Researcher: Which surface does this 78-residue minibinder cover? Its target is a RelE/ParE family toxin from a Bacteroidales type II toxin-antitoxin system.

Target sequence: MINIVWTQSALQTLELVYLQTLRYTKNERIAANLHNKLIKEAEILSTFPNAGSILSTSDKVTLCYRALVVDANYKLIYYIDINEDVIIVAIWDVRQNPDKLIKTIE

Starting binder: SKLDQMLRIFRLQLKFDHGYSDEEAEEVIAQLLAKGEELIAAAEAAGSMSDKQLIAYVFNSLDSLVDEIVAKRAAANQ

Co-folded model of the target and the binder:
Amino acid sequence: MINIVWTQSALQTLELVYLQTLRYTKNERIAANLHNKLIKEAEILSTFPNAGSILSTSDKVTLCYRALVVDANYKLIYYIDINEDVIIVAIWDVRQNPDKLIKTIE
Amino acid sequence: SKLDQMLRIFRLQLKFDHGYSDEEAEEVIAQLLAKGEELIAAAEAAGSMSDKQLIAYVFNSLDSLVDEIVAKRAAANQ
């Protein structure tokens, strides 16, 4: 059985997405729905751990990160550890500068 | 179904990583559906795979087919 593990950093990015969506839309239902969708999409990785595309990064990044498309705006950033568990490290907003993502996962 | 979950994964990939329109993505998804049903039926008739093995086999086969389709589209100079 493949376990889905959320790092503390990933939980922080999930909370940030909720708060930013609430502020932007002024609608708690929309923010909660997105939050729950991101959690539900992460569960797909227990069945399809290789569903995310391998994330091309610099030589300074030692783990093989993958990015799973959730929708037009968001990807789940994760790697598969030595126990074959899925370790979610961030929720990435694809509209942001990718260099910011690299610094987050380093 | 698991096949429906696979197709949803590939649909999102086609649209948001490869820039397919809704219509273009659905044409590919129809092809993946047909292939997935064929692979499942053949594997069930043979009776040689656990459910977990079958899911992985079908996913990997469809993933390879998506890669091939995407590569051929890029080469065709649309």

Modeller: It covers a hydrophobic patch formed by target I44, F48, A51 and V69, bordered by the charged E41 and K75. Binder helix 1 makes most of the contacts, and helix 3 joins it around target F48. The structures are computed rather than measured, as is every verdict on whether a change strengthens binding, weakens it or leaves it alone.

Researcher: With the starting design as the baseline, what does L12G do?

Modeller: Predicted affinity falls. Binder L12, in helix 1, rests against target V69, while the glycine variant has no reliable placement. Glycine removes that side chain and may also loosen the helix.

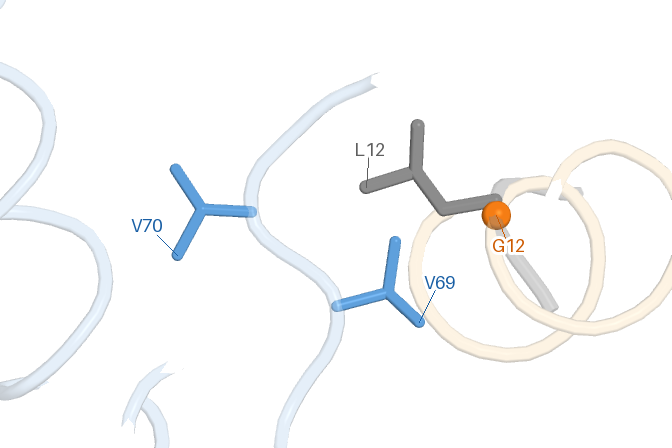
L12G near target V69 and V70, with the old side chain gray, the new one orange and target residues blue. These views use one predicted model apiece and draw its polar contacts as dashes; the text counts only contacts that most of the models share.

Researcher: What about R8Q, F16D and K52D together?

Modeller: The predicted effect is strongly negative. In helix 1, binder R8 forms a salt bridge with target E41, and binder F16 lies against target V69, D71 and A72. Binder K52, in helix 3, has no steady contact. Aspartate beside target D71 could be repelled, but the variant's position is uncertain and the changes are not separated.

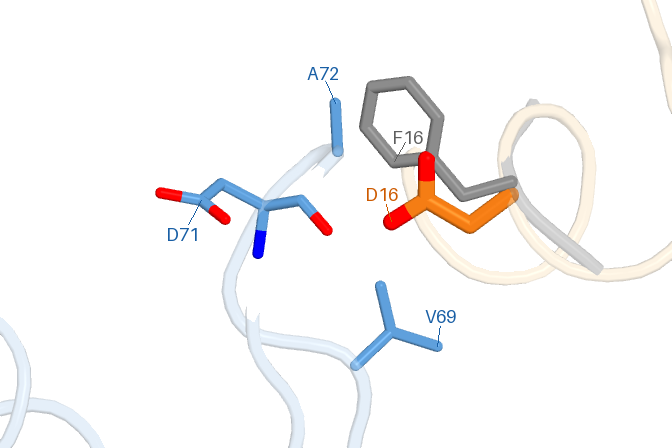
F16D overlaid on the baseline pose, with target V69, D71 and A72.

Researcher: And F16L alone?

Modeller: Predicted binding is greatly reduced, with no dependable bound arrangement. Leucine is still hydrophobic, so the surface around target V69 seems to need phenylalanine's size or flat shape.

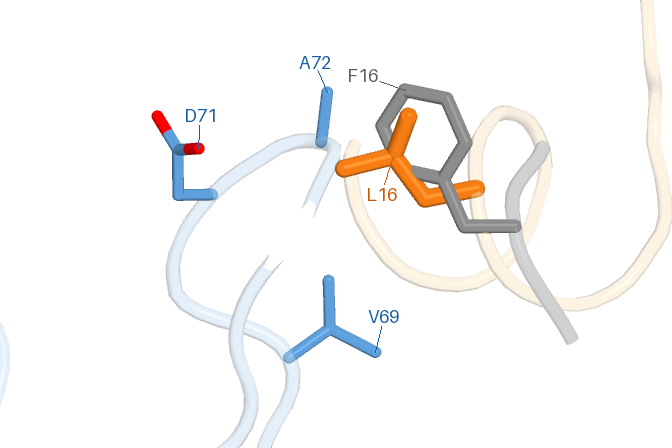
F16L beside target V69, D71 and A72.

Researcher: How do Q5V, R8N and L12N fare?

Modeller: Predicted affinity drops. These helix 1 positions originally meet target F48, E41 and V69, respectively, and their new contacts are unclear. Asparagine cannot keep the salt bridge and suits helices poorly, either of which might contribute.

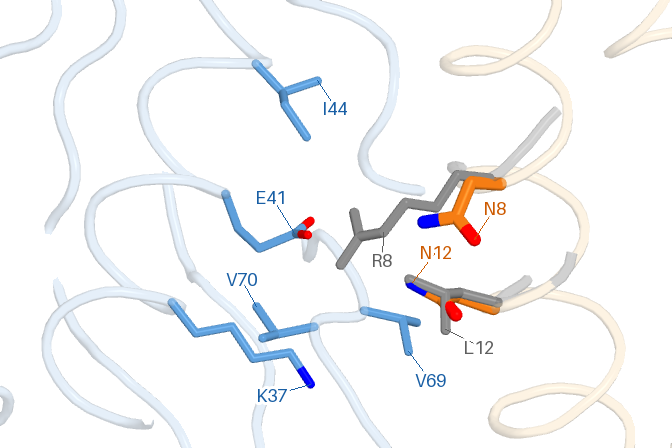
L12N and R8N with target K37, E41, I44, V69 and V70.

Researcher: What happens with L12K?

Modeller: Predicted affinity rises sharply, and this variant becomes the baseline. Binder K12 keeps leucine's contact with target V69, adding a salt bridge to target E41 and a hydrogen bond to the backbone of target V70. Lysine probably suits this edge of the patch because its hydrocarbon stem covers the valine while its charged tip reaches polar partners. Binder K2 also gains contact with target F48.

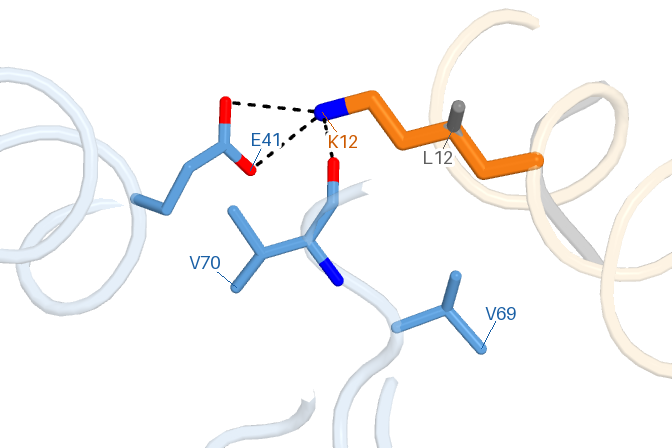
L12K with target E41, V69 and V70.

Researcher: What about K12L, A46S and D63N?

Modeller: Predicted binding is reduced. Leucine still touches target V69 but loses the links to target E41 and V70, the likeliest cause. Binder positions 46, in helix 2, and 63, in helix 3, have no steady contact before or after. Binder Q13 also trades its hydrogen bond to the backbone of target A51 for one to target S53.

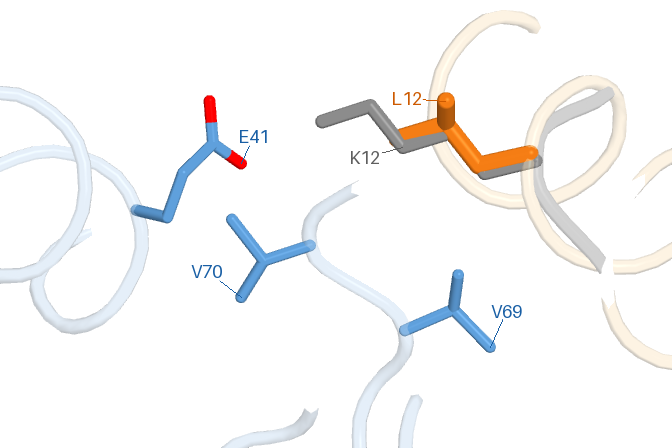
K12L with target E41, V69 and V70.

Researcher: And E23K, D51K and L65K?

Modeller: Predicted binding is essentially unchanged, so the baseline stays. These binder positions, in helices 2 and 3, do not consistently touch the target in either form, which may explain why they tolerate such a shift in charge.

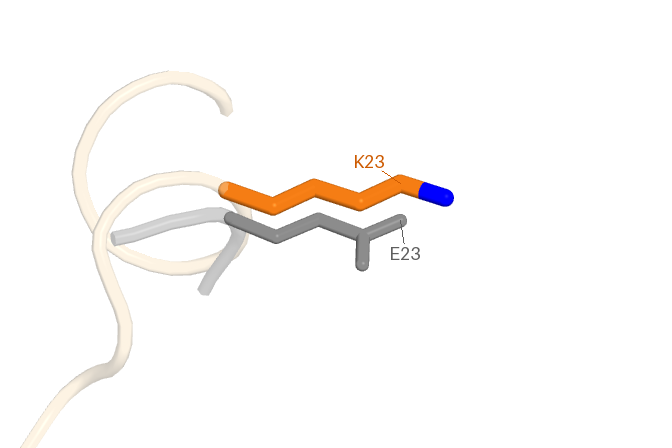
E23K, with no target residue close enough to draw.

Researcher: What comes of K2Y, K12I and I55W?

Modeller: Predicted affinity falls steeply. In the baseline, binder K2 in helix 1 meets target T47 and F48, and binder I55 in helix 3 also meets that F48. The variant cannot be placed with confidence. Larger rings might crowd the patch, while isoleucine lacks the charged tip of binder K12.

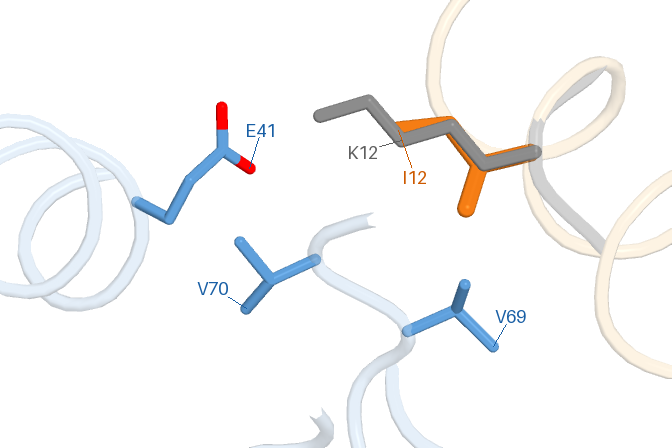
K12I overlaid on the baseline pose, with target E41, V69 and V70.

Researcher: How about K12R, F16K and I55V?

Modeller: The predicted effect is strongly negative. Binder contacts around target E41, V69 and F48 are all at stake, and no clear arrangement emerges. Losing the binder's F16 ring could be enough, so arginine, which keeps the positive charge, cannot be judged separately.

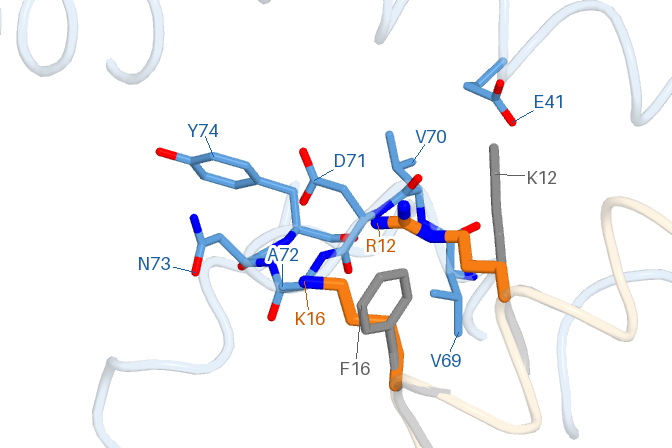
K12R and F16K overlaid on the baseline pose, with target E41 and V69 through Y74.

Researcher: What do Q5W, M6I and F59M do?

Modeller: They greatly reduce predicted binding. Binder Q5, M6 and F59 surround target F48, with F59 also reaching target N50 and A51 from helix 3. Reshaping that cluster probably spoils its fit, though the new contacts are unresolved and no single change can be blamed.

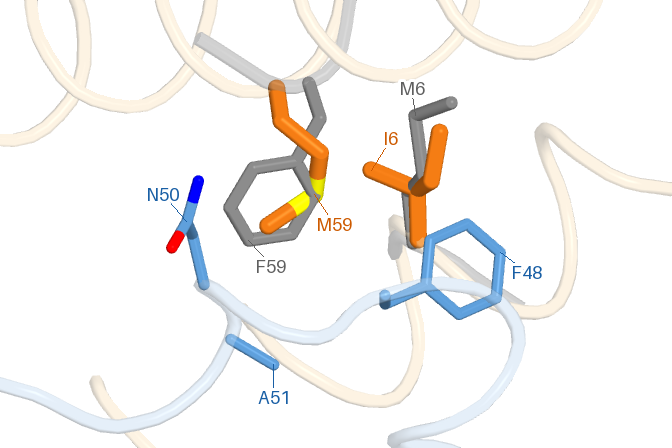
F59M and M6I with target F48, N50 and A51.

Researcher: And F16G?

Modeller: Predicted affinity drops sharply, and the binder's placement becomes uncertain. Glycine leaves no side chain to cover target V69, D71 and A72, consistent with the ring acting as an anchor.

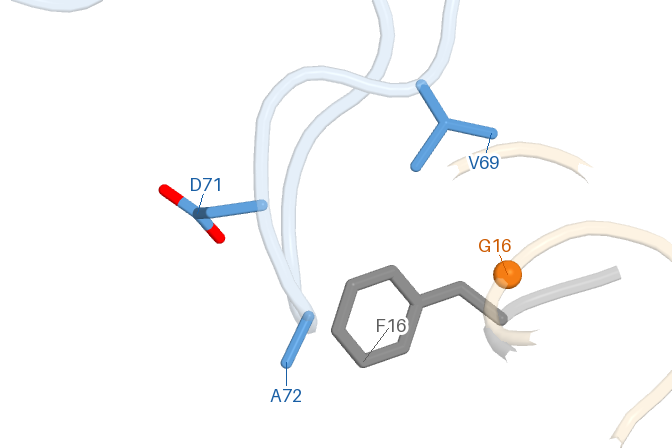
F16G beside target V69, D71 and A72.

Researcher: What about K2T, F16Y and N60M?

Modeller: Predicted binding is much reduced. In the baseline, binder K2 touches target T47 and F48, and binder N60, in helix 3, only grazes target N50. Tyrosine keeps the ring at binder position 16, but its hydroxyl might fit poorly near target D71. With combined changes and no trustworthy pose, that remains a guess.

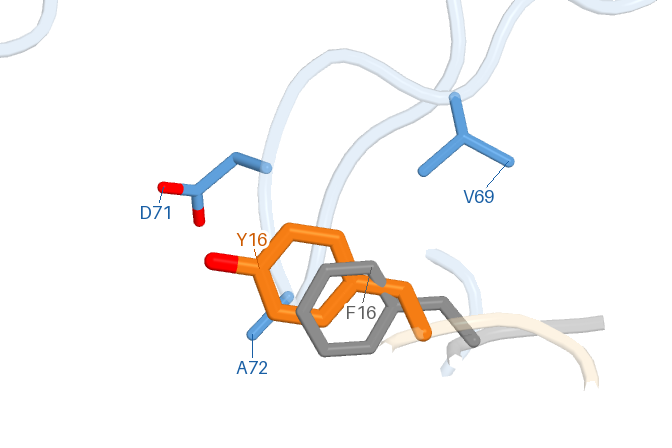
F16Y beside target V69, D71 and A72.

Researcher: How does I9K fare?

Modeller: Its predicted effect is strongly negative. Binder I9, in helix 1, nestles against target I44, F48 and A51. The variant finds no convincing fit, probably because lysine would bury a charge among nonpolar side chains.

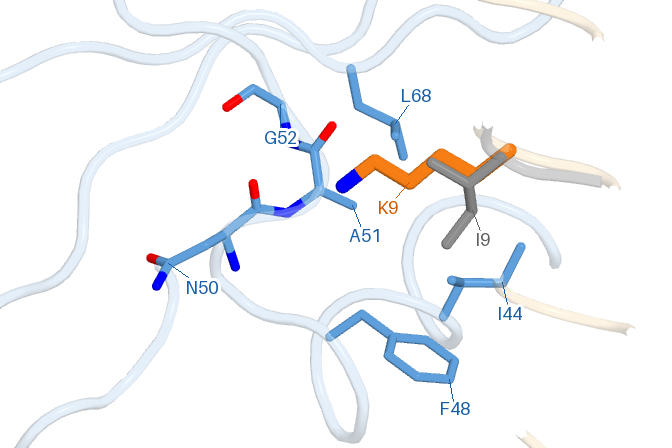
I9K overlaid on the baseline pose, with target residues including I44, F48 and A51.

Researcher: And F16I, I55V and F59H?

Modeller: Predicted affinity falls a long way. The changes remove the ring over target V69 and put smaller or more polar side chains where helix 3 meets target F48. Both areas may suffer, but the new geometry is undetermined.

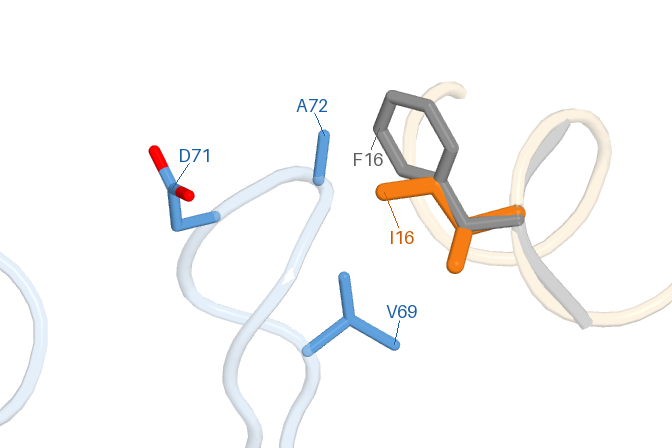
F16I beside target V69, D71 and A72.

Researcher: What does K12I do by itself?

Modeller: Predicted binding is greatly reduced, with no well-defined complex. Isoleucine's side chain cannot bond to target E41 or the V70 backbone. Leucine cannot either, yet it retains a pose, so isoleucine's branching near the backbone may be an additional problem.

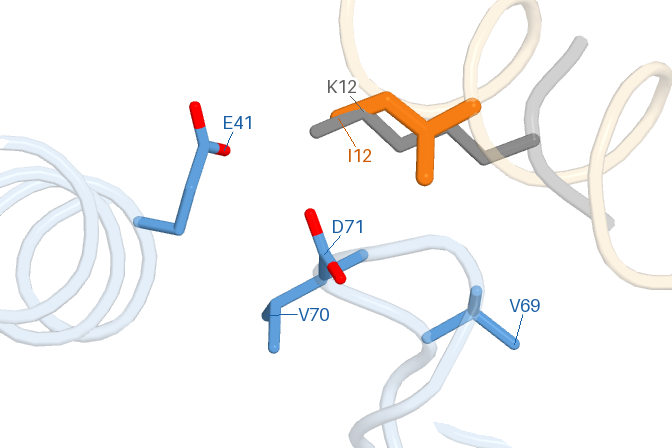
K12I with target E41, V69, V70 and D71.

Researcher: What about N60D, D63Q and L65K?

Modeller: Predicted binding is improved, and these helix 3 changes join the baseline. Binder D60 grazes target N50 as asparagine does, binder Q63 newly brushes the same residue, and binder position 65 still has no steady contact. Such faint contacts do not explain the gain, and no change can take individual credit.

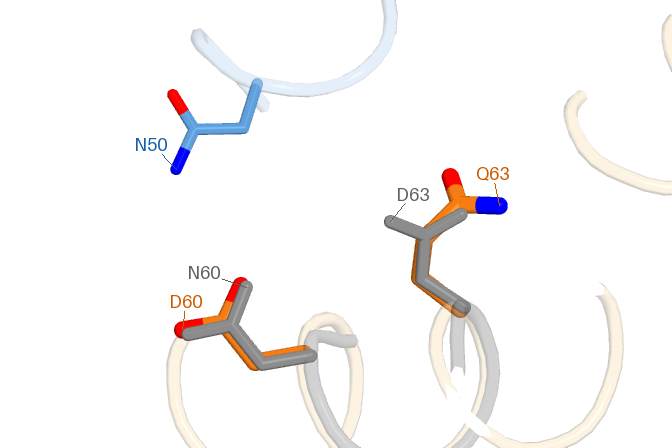
N60D and D63Q near target N50.

Researcher: Which design is best overall?

Modeller: The one carrying L12K, N60D, D63Q and L65K. Its predicted binding is far better than the starting design's, and its interface is modelled with confidence.

Final binder: SKLDQMLRIFRKQLKFDHGYSDEEAEEVIAQLLAKGEELIAAAEAAGSMSDKQLIAYVFDSLQSKVDEIVAKRAAANQ

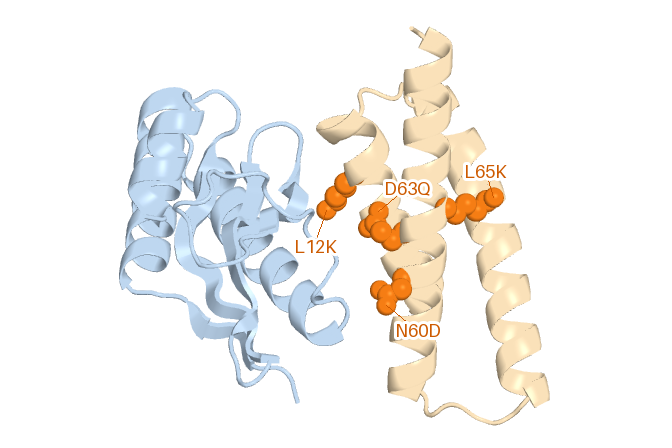
The final complex, with the target pale blue, the binder pale orange and side chains that differ from the start as orange spheres.

Researcher: What does this target want from a binder?

Modeller: The predictions favor a close hydrophobic fit with polar partners at its edge. Binder I9, supported by Q5, M6, I55 and F59, covers the patch around target F48. Binder position 16 favors phenylalanine against target V69, D71 and A72. Binder position 12 favors lysine, which links target E41, V69 and the V70 backbone. The final model also has binder Q13 bonding to the backbone of target A51 and binder D17 pairing with target K75, though no variant changes either.

The predictions argue against a charge at binder position 9, smaller side chains at 16, glycine or isoleucine at 12, and reshaping several contacts around target F48 at once. Positions with little or no target contact appear to leave more room for change.